The target is a bacterial PII-like signaling protein.

Target sequence: MNGYQVTFFTQQDRRHHGKPLADWLMLLAGELGLRGATLIPASEGIGHHHRFHSAHFFELADQPLSVVIAVTAEECDRLFDRLKSEDVRIFYIKTAIEFGVLGNESA

Starting binder, a 91-residue minibinder: SNEIIVGNIENPDDPVSLQKLVDLYKDPLEKIIKVLDKLEAAGGNSKKLKKELKKLAKKLFKKMKKKYPKQFNDDDEGMLFIIYYMMLRLQ

Predicted starting complex, target first:
Amino acid sequence: MNGYQVTFFTQQDRRHHGKPLADWLMLLAGELGLRGATLIPASEGIGHHHRFHSAHFFELADQPLSVVIAVTAEECDRLFDRLKSEDVRIFYIKTAIEFGVLGNESA
Amino acid sequence: SNEIIVGNIENPDDPVSLQKLVDLYKDPLEKIIKVLDKLEAAGGNSKKLKKELKKLAKKLFKKMKKKYPKQFNDDDEGMLFIIYYMMLRLQ
């Protein structure tokens, strides 16, 4: 499948509708029938970079979290339309990907 | 396109290239990396270096918000993630 990986950036204490925002995003992903959503603490997100730098840089934030979602273009449009209607203030990074139902691409 | 784009849900139609941000802010990013290297050499136990790190990050926030007011806002934690990904891209 062709689509996007969308990474949303938040932290543990950010809330939306009485829930932690990251948890609300995971529930929303399920509601929209999205098949690839993962919650990642910032200290564990990227394994090829200097771990000291990530640990101490993110001390500037309070328990930072990211939510990574793989979506088709149509799913991405539905996700973003829903997030915009909720008036959620959140940063994201989006990149084009090819993805499948199964896949650990490590080799 | 293999371009990584950065956006804000409030303005999803106005994304900016991560690589463009890295190219534009290379010097401030290198200063942040240098402070992180000094903090590592100090074993992570320097309040002065942590304060300098925060100052440099906030200075970069202000530059980015001024240049890209639609894409960037007052969410300091989200801006930290963006700056971190810029540093990773810079290597």

The site spans the target's strands around F9 and F91 to T95, a helical stretch from F52 to L60, and another helix bearing F80, L83 and K84. All structures and binding effects here are computed predictions, with no experiment behind them.

Each round modifies the current lead, the best design so far. Substitutions always refer to the binder.

## Round 1: P12V

Problem: What does P12V do in the loop after the binder's strand?

Solution: Predicted binding is essentially unchanged, so the starting design remains the current lead. Valine keeps proline's contact with target K84 and adds target F80, to no evident benefit.

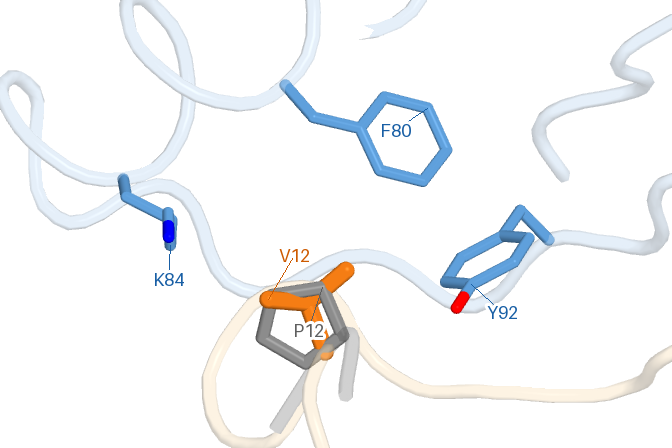
P12V near target F80, K84 and Y92, with the old side chain gray, the new one orange and target residues blue. The close-ups each come from a single predicted structure, whose polar contacts are dashed; the text follows the consensus of the predictions, so the two can differ.

## Round 2: I9A and Y85H

Problem: What follows from pairing I9A, just past the strand, with Y85H in helix 3?

Solution: Modelled binding holds level, and neither is kept. Alanine gives up side-chain contacts with target F8, I90 and Y92 but retains F80, L83 and the backbone hydrogen bond to I90. Histidine keeps target F9 and I93 while losing I46. New hydrogen bonds from binder N8 and E10 to the target backbone may compensate.

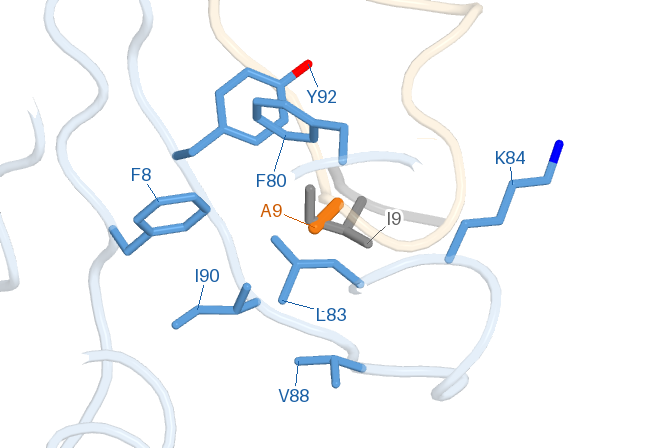
I9A beside target F8, F80, L83, I90 and Y92.

## Round 3: I9A and F81Q

Problem: What if I9A is instead paired with F81Q in helix 3?

Solution: The pair is predicted to boost binding and becomes the current lead. Like phenylalanine, glutamine lies against target F9, A42, F58 and P64, but its amide also hydrogen-bonds to the backbone of target T10 and L65. Satisfying those polar groups plausibly helps, though I9A, which again sheds contacts, may contribute.

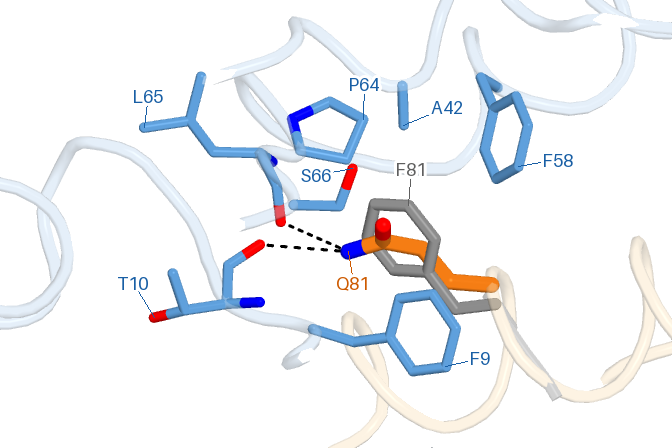
F81Q among target F9, T10, F58, P64 and L65.

## Round 4: E10L, L53E and Q81N

Problem: How do loop substitution E10L, L53E in helix 2 and Q81N fare?

Solution: Together they are expected to diminish binding and are dropped. The shorter asparagine loses both backbone hydrogen bonds and touches only target F9. Glutamate 53 trades hydrophobic contact with target F57 and L60 for a hydrogen bond to H56. These losses may outweigh leucine 10's added contacts with target D87 and V88.

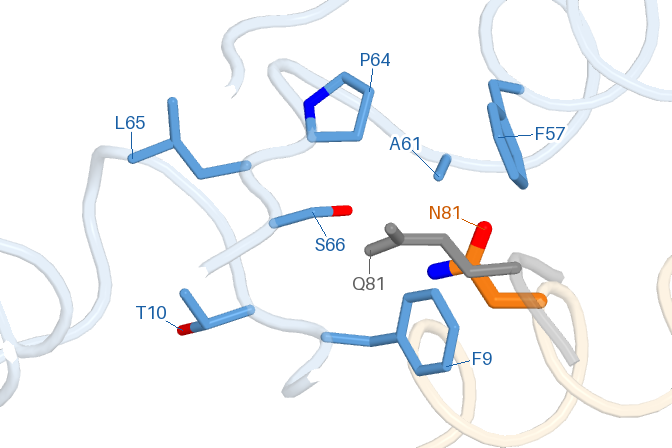
Q81N near target F9, T10, P64 and L65.

## Round 5: Y84L

Problem: What happens with Y84L in helix 3?

Solution: This substitution is predicted to diminish binding, so tyrosine stays. Its ring spans target H53, S54, F57 and F58, whereas leucine reaches only F57. A broad aromatic surface seems to suit this patch.

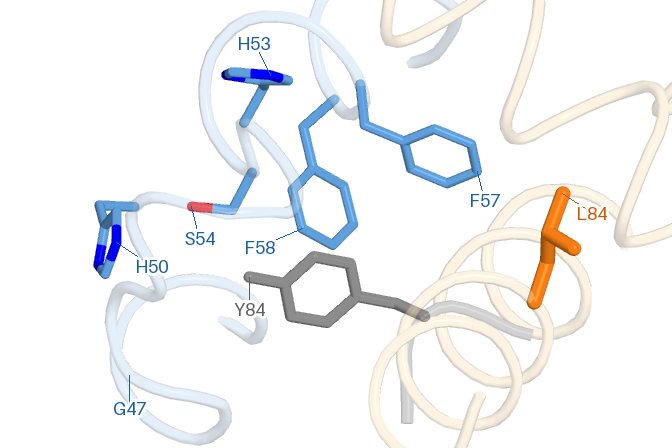
Y84L beside target H53, S54, F57 and F58.

## Round 6: E40R and Y85D

Problem: What is the effect of E40R in helix 1 with Y85D?

Solution: They are predicted to diminish binding sharply and are discarded. Arginine loses glutamate's contact with target F52, and binder D37 loses its hydrogen bond to target H53. Aspartate keeps target I93 but leaves F9, and its charge probably suits these hydrophobic neighbours poorly.

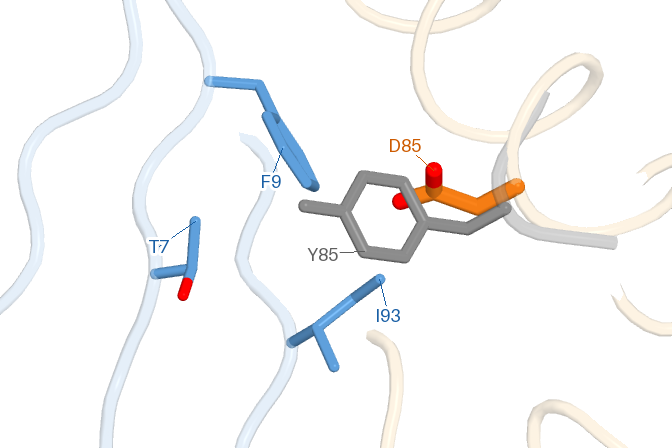
Y85D near target T7, F9 and I93.

## Round 7: P12F and M87D

Problem: How does the binder respond to P12F with M87D in helix 3?

Solution: The model predicts diminished binding, and the current lead stands. Phenylalanine rests against target F80 and Y92, which proline only grazes. Aspartate still meets target F57, but replaces a hydrophobic side chain with a charge beside that ring, a possible cost. Binder L53 also loses contact with target F57.

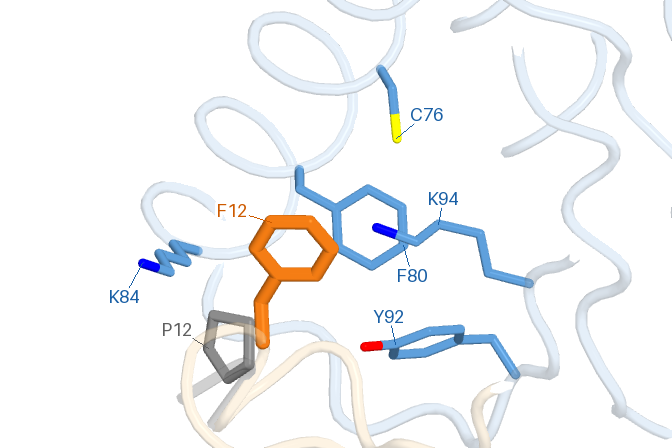
P12F near target F80, K84 and Y92.

## Round 8: P15D, E40A and E77R

Problem: What comes of loop substitution P15D with E40A and, in helix 3, E77R?

Solution: Computed binding stays about the same, and none is retained. Arginine keeps target Q11 and adds salt bridges to target D13 and D62, while alanine loses target F52. Position 15 remains at the fringe of the interface. Gains and losses may cancel.

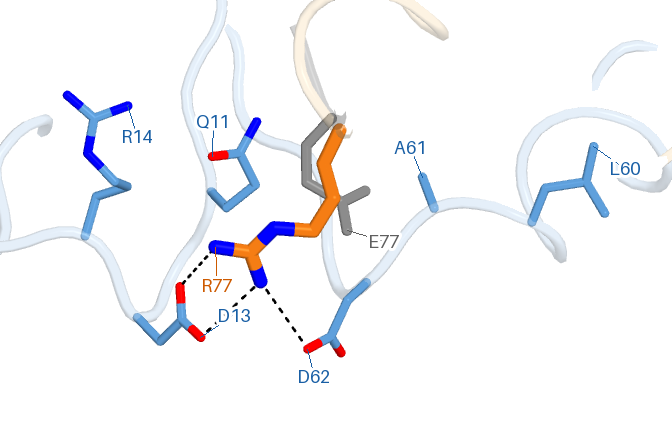
E77R near target Q11, D13 and D62.

## Round 9: I4L

Problem: Does I4L, just before the strand, alter binding?

Solution: No appreciable change is predicted, so isoleucine stays. Leucine sits more firmly against target I93 and T95, but elsewhere contacts with target F52 and A42 lapse.

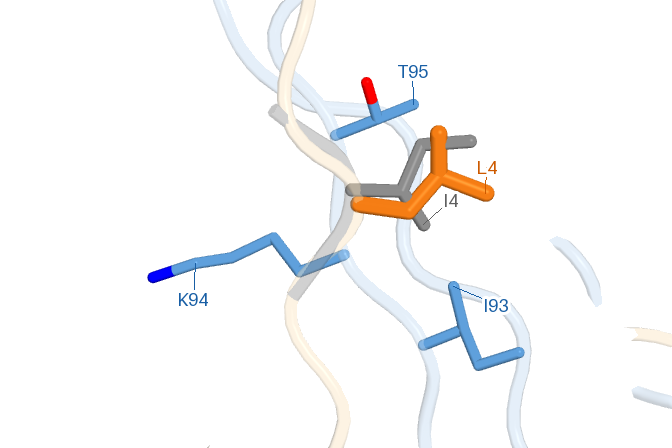
I4L beside target I93, K94 and T95.

## Round 10: P12L, D74E and E77P

Problem: What do loop substitutions P12L and D74E do alongside E77P?

Solution: The trio is expected to diminish binding and is set aside. Leucine meets target F80, position 74 keeps its salt bridge to target R89, and proline still touches target Q11. The cost may lie nearby, as binder A9 loses target F80 and binder Q81 loses its hydrogen bond to target T10.

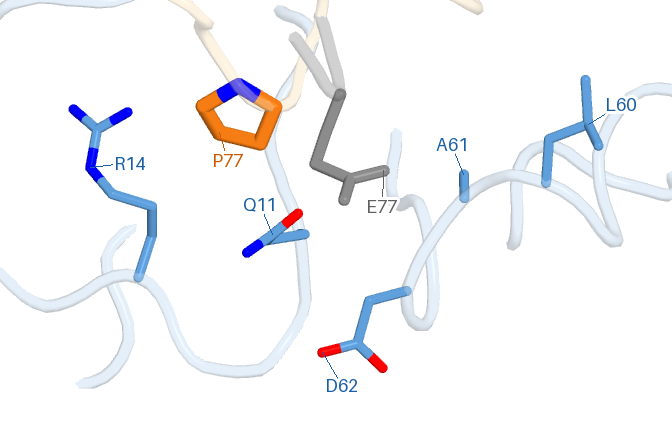
E77P near target Q11, A61 and D62.

## Round 11: E40R and Y85F

Problem: What if E40R is combined with Y85F?

Solution: Predicted binding is diminished, leaving the current lead in place. Phenylalanine preserves contact with target F9 and I93, and arginine touches target F52 and hydrogen-bonds to H53, so these contacts do not explain the decline. It is milder than in round 6, which differs only at position 85, suggesting that a ring suits that spot better than aspartate.

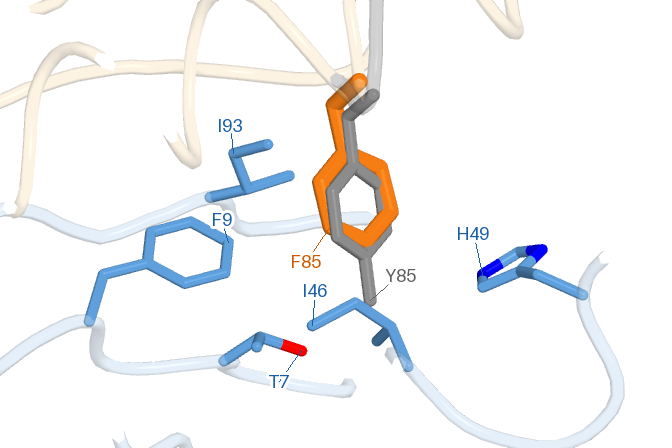
Y85F near target F9, I46 and I93.

## Round 12: I5L

Problem: How does I5L, within the strand, affect binding?

Solution: It is predicted to boost binding and is carried forward. The backbone hydrogen bond to target K94 persists, side-chain contact with it disappears, and binder N73 regains target F91. The contacts offer no clear reason for the gain.

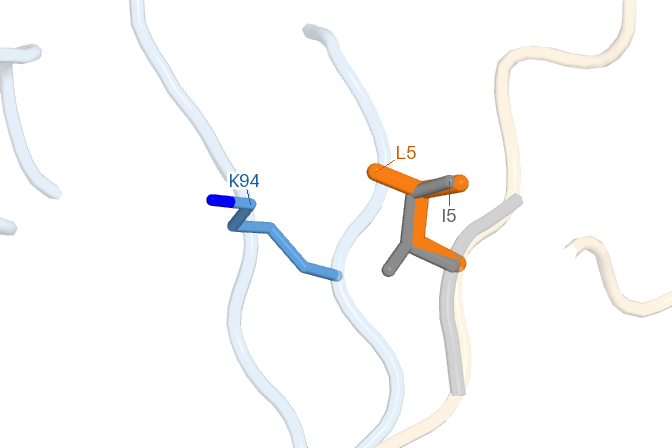
I5L beside target K94.

## Round 13: D76K and Y85H

Problem: What results from D76K and Y85H, both in helix 3?

Solution: A boost in binding is predicted, and both join the current lead. Lysine hydrogen-bonds to the backbone of target L60, where aspartate had no stable contact. Histidine keeps tyrosine's contacts with target F9 and I93. The new bond may help, but neither substitution is tested alone.

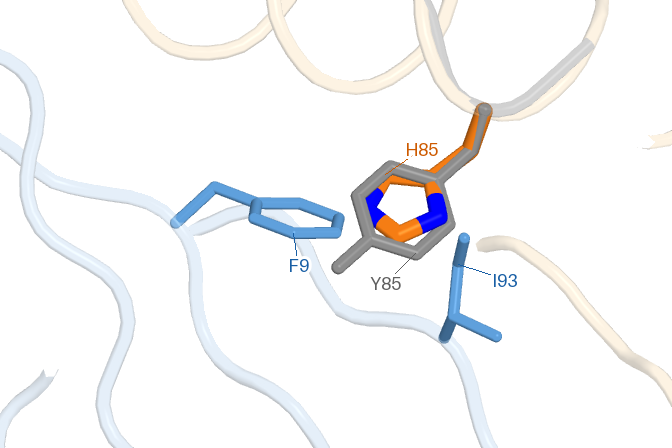
Y85H beside target F9 and I93.

## Round 14: G7Q and L53Y

Problem: How do G7Q in the strand and L53Y fare together?

Solution: They are predicted to diminish binding severely and are rejected. The binder can no longer be placed reliably on the target, so its new contacts are unknown. Glycine had paired with the backbone of target Y92, and leucine had nestled against target F57 and L60. Either larger residue might crowd its site.

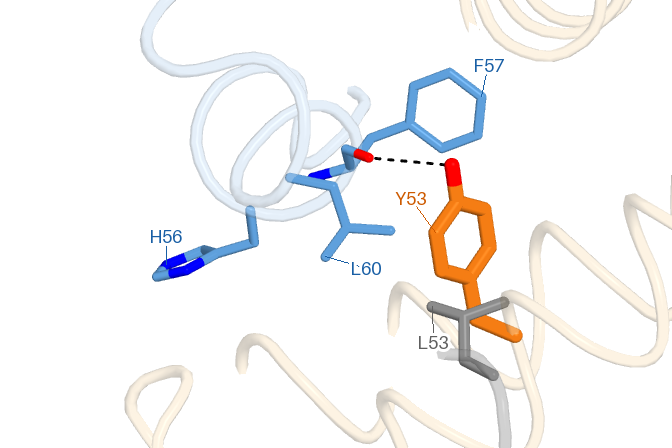
L53Y with target H56, F57 and L60.

## Round 15: E10D, F61A and E77T

Problem: What happens with E10D, F61A in helix 2 and E77T?

Solution: The combination is predicted to boost binding and becomes the current lead. Aspartate preserves the salt bridge to target R89. Threonine keeps target Q11, A61 and the hydrogen bond to D62's backbone, and adds P64. Binder position 61 has no lasting target contact either way. Binder N8 also gains contacts with target R89 and I90, but credit cannot be divided.

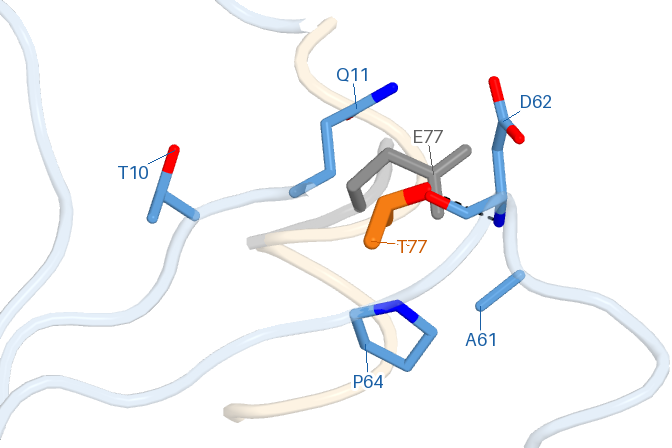
E77T among target Q11, A61, D62 and P64.

## Round 16: E40I and L53V

Problem: What is the outcome of E40I with L53V?

Solution: Binding is expected to diminish, so neither is adopted. Isoleucine adds target H53 and H56 to the F52 contact, but the shorter valine keeps target F57 and loses L60. That gap may outweigh the gain.

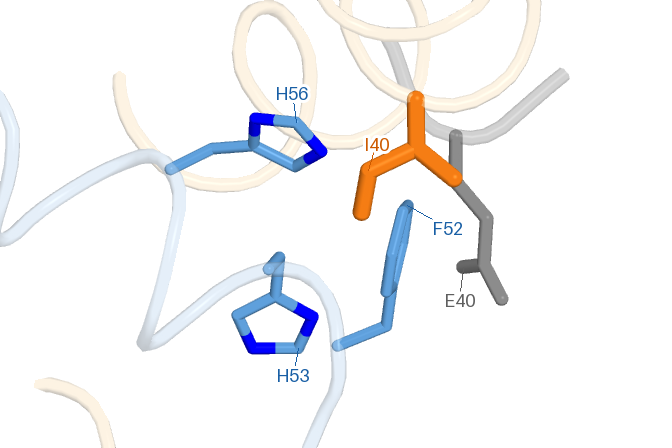
E40I beside target F52, H53 and H56.

## Round 17: K54R and L88Y

Problem: What do K54R in helix 2 and L88Y in helix 3 change?

Solution: Predicted binding is much as before, and the current lead stays. Arginine touches target L60 just as lysine does. Tyrosine reaches target I46, whereas leucine only brushes target H50, yet this brings no apparent benefit.

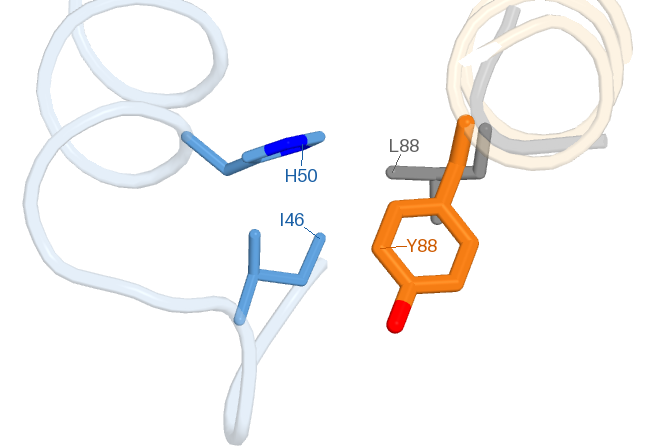
L88Y near target I46 and H50.

## Round 18: L39K, L53F and L80Y

Problem: What follows from L39K, L53F and L80Y, one in each helix?

Solution: They are predicted to diminish binding greatly and are not kept. Lysine loses target F52 and H56, phenylalanine holds target L60 but loses F57, and tyrosine only skims L60 where leucine had met target F57, L60 and A61. The binder shifts, and its I32 and L36 also leave target F57. Added bulk and charge probably disrupt this hydrophobic cluster.

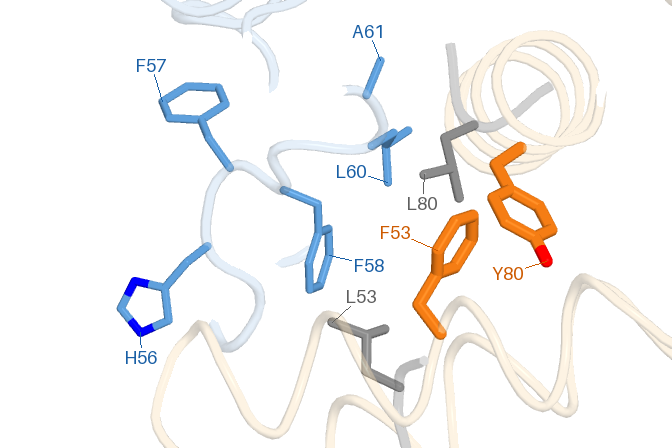
L80Y and L53F around target H56, F57, L60 and A61.

## What this target wants

The best design comes from round 15 and carries I5L, I9A, E10D, F61A, D76K, E77T, F81Q and Y85H. It has a confidently modelled interface and is predicted to bind far better than the start.

Final sequence: SNEILVGNADNPDDPVSLQKLVDLYKDPLEKIIKVLDKLEAAGGNSKKLKKELKKLAKKLAKKMKKKYPKQFNDDKTGMLQIIYHMMLRLQ

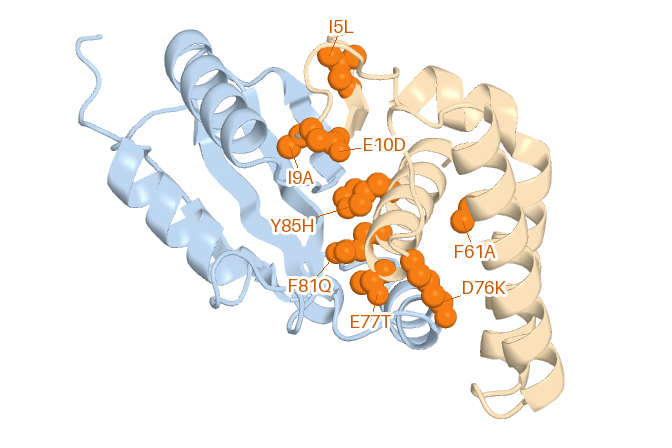
The final complex, with the target pale blue, the binder pale orange and side chains that differ from the start as orange spheres.

The predictions favor backbone pairing of binder L5, G7 and A9 with target K94, Y92 and I90, and an acidic residue at binder position 10 facing target R89. They also favor a hydrophobic cluster around the target's F52 to L60 stretch, with leucines at binder positions 36, 39, 53 and 80, methionine at 87 and tyrosine rather than leucine at 84.

Along binder helix 3, the preferred designs have lysine at 76, threonine at 77, a glutamine at 81 long enough to hydrogen-bond to the target backbone, and a ring such as histidine at 85 against target F9 and I93.

The predictions disfavor aspartate at binder positions 85 and 87, arginine at 40, asparagine at 81, added bulk at 7 or 80, and each replacement tried for L53, although all of these appear only in combinations. Extra contacts at the edges, as at binder positions 4, 12 and 88, bring no predicted gain.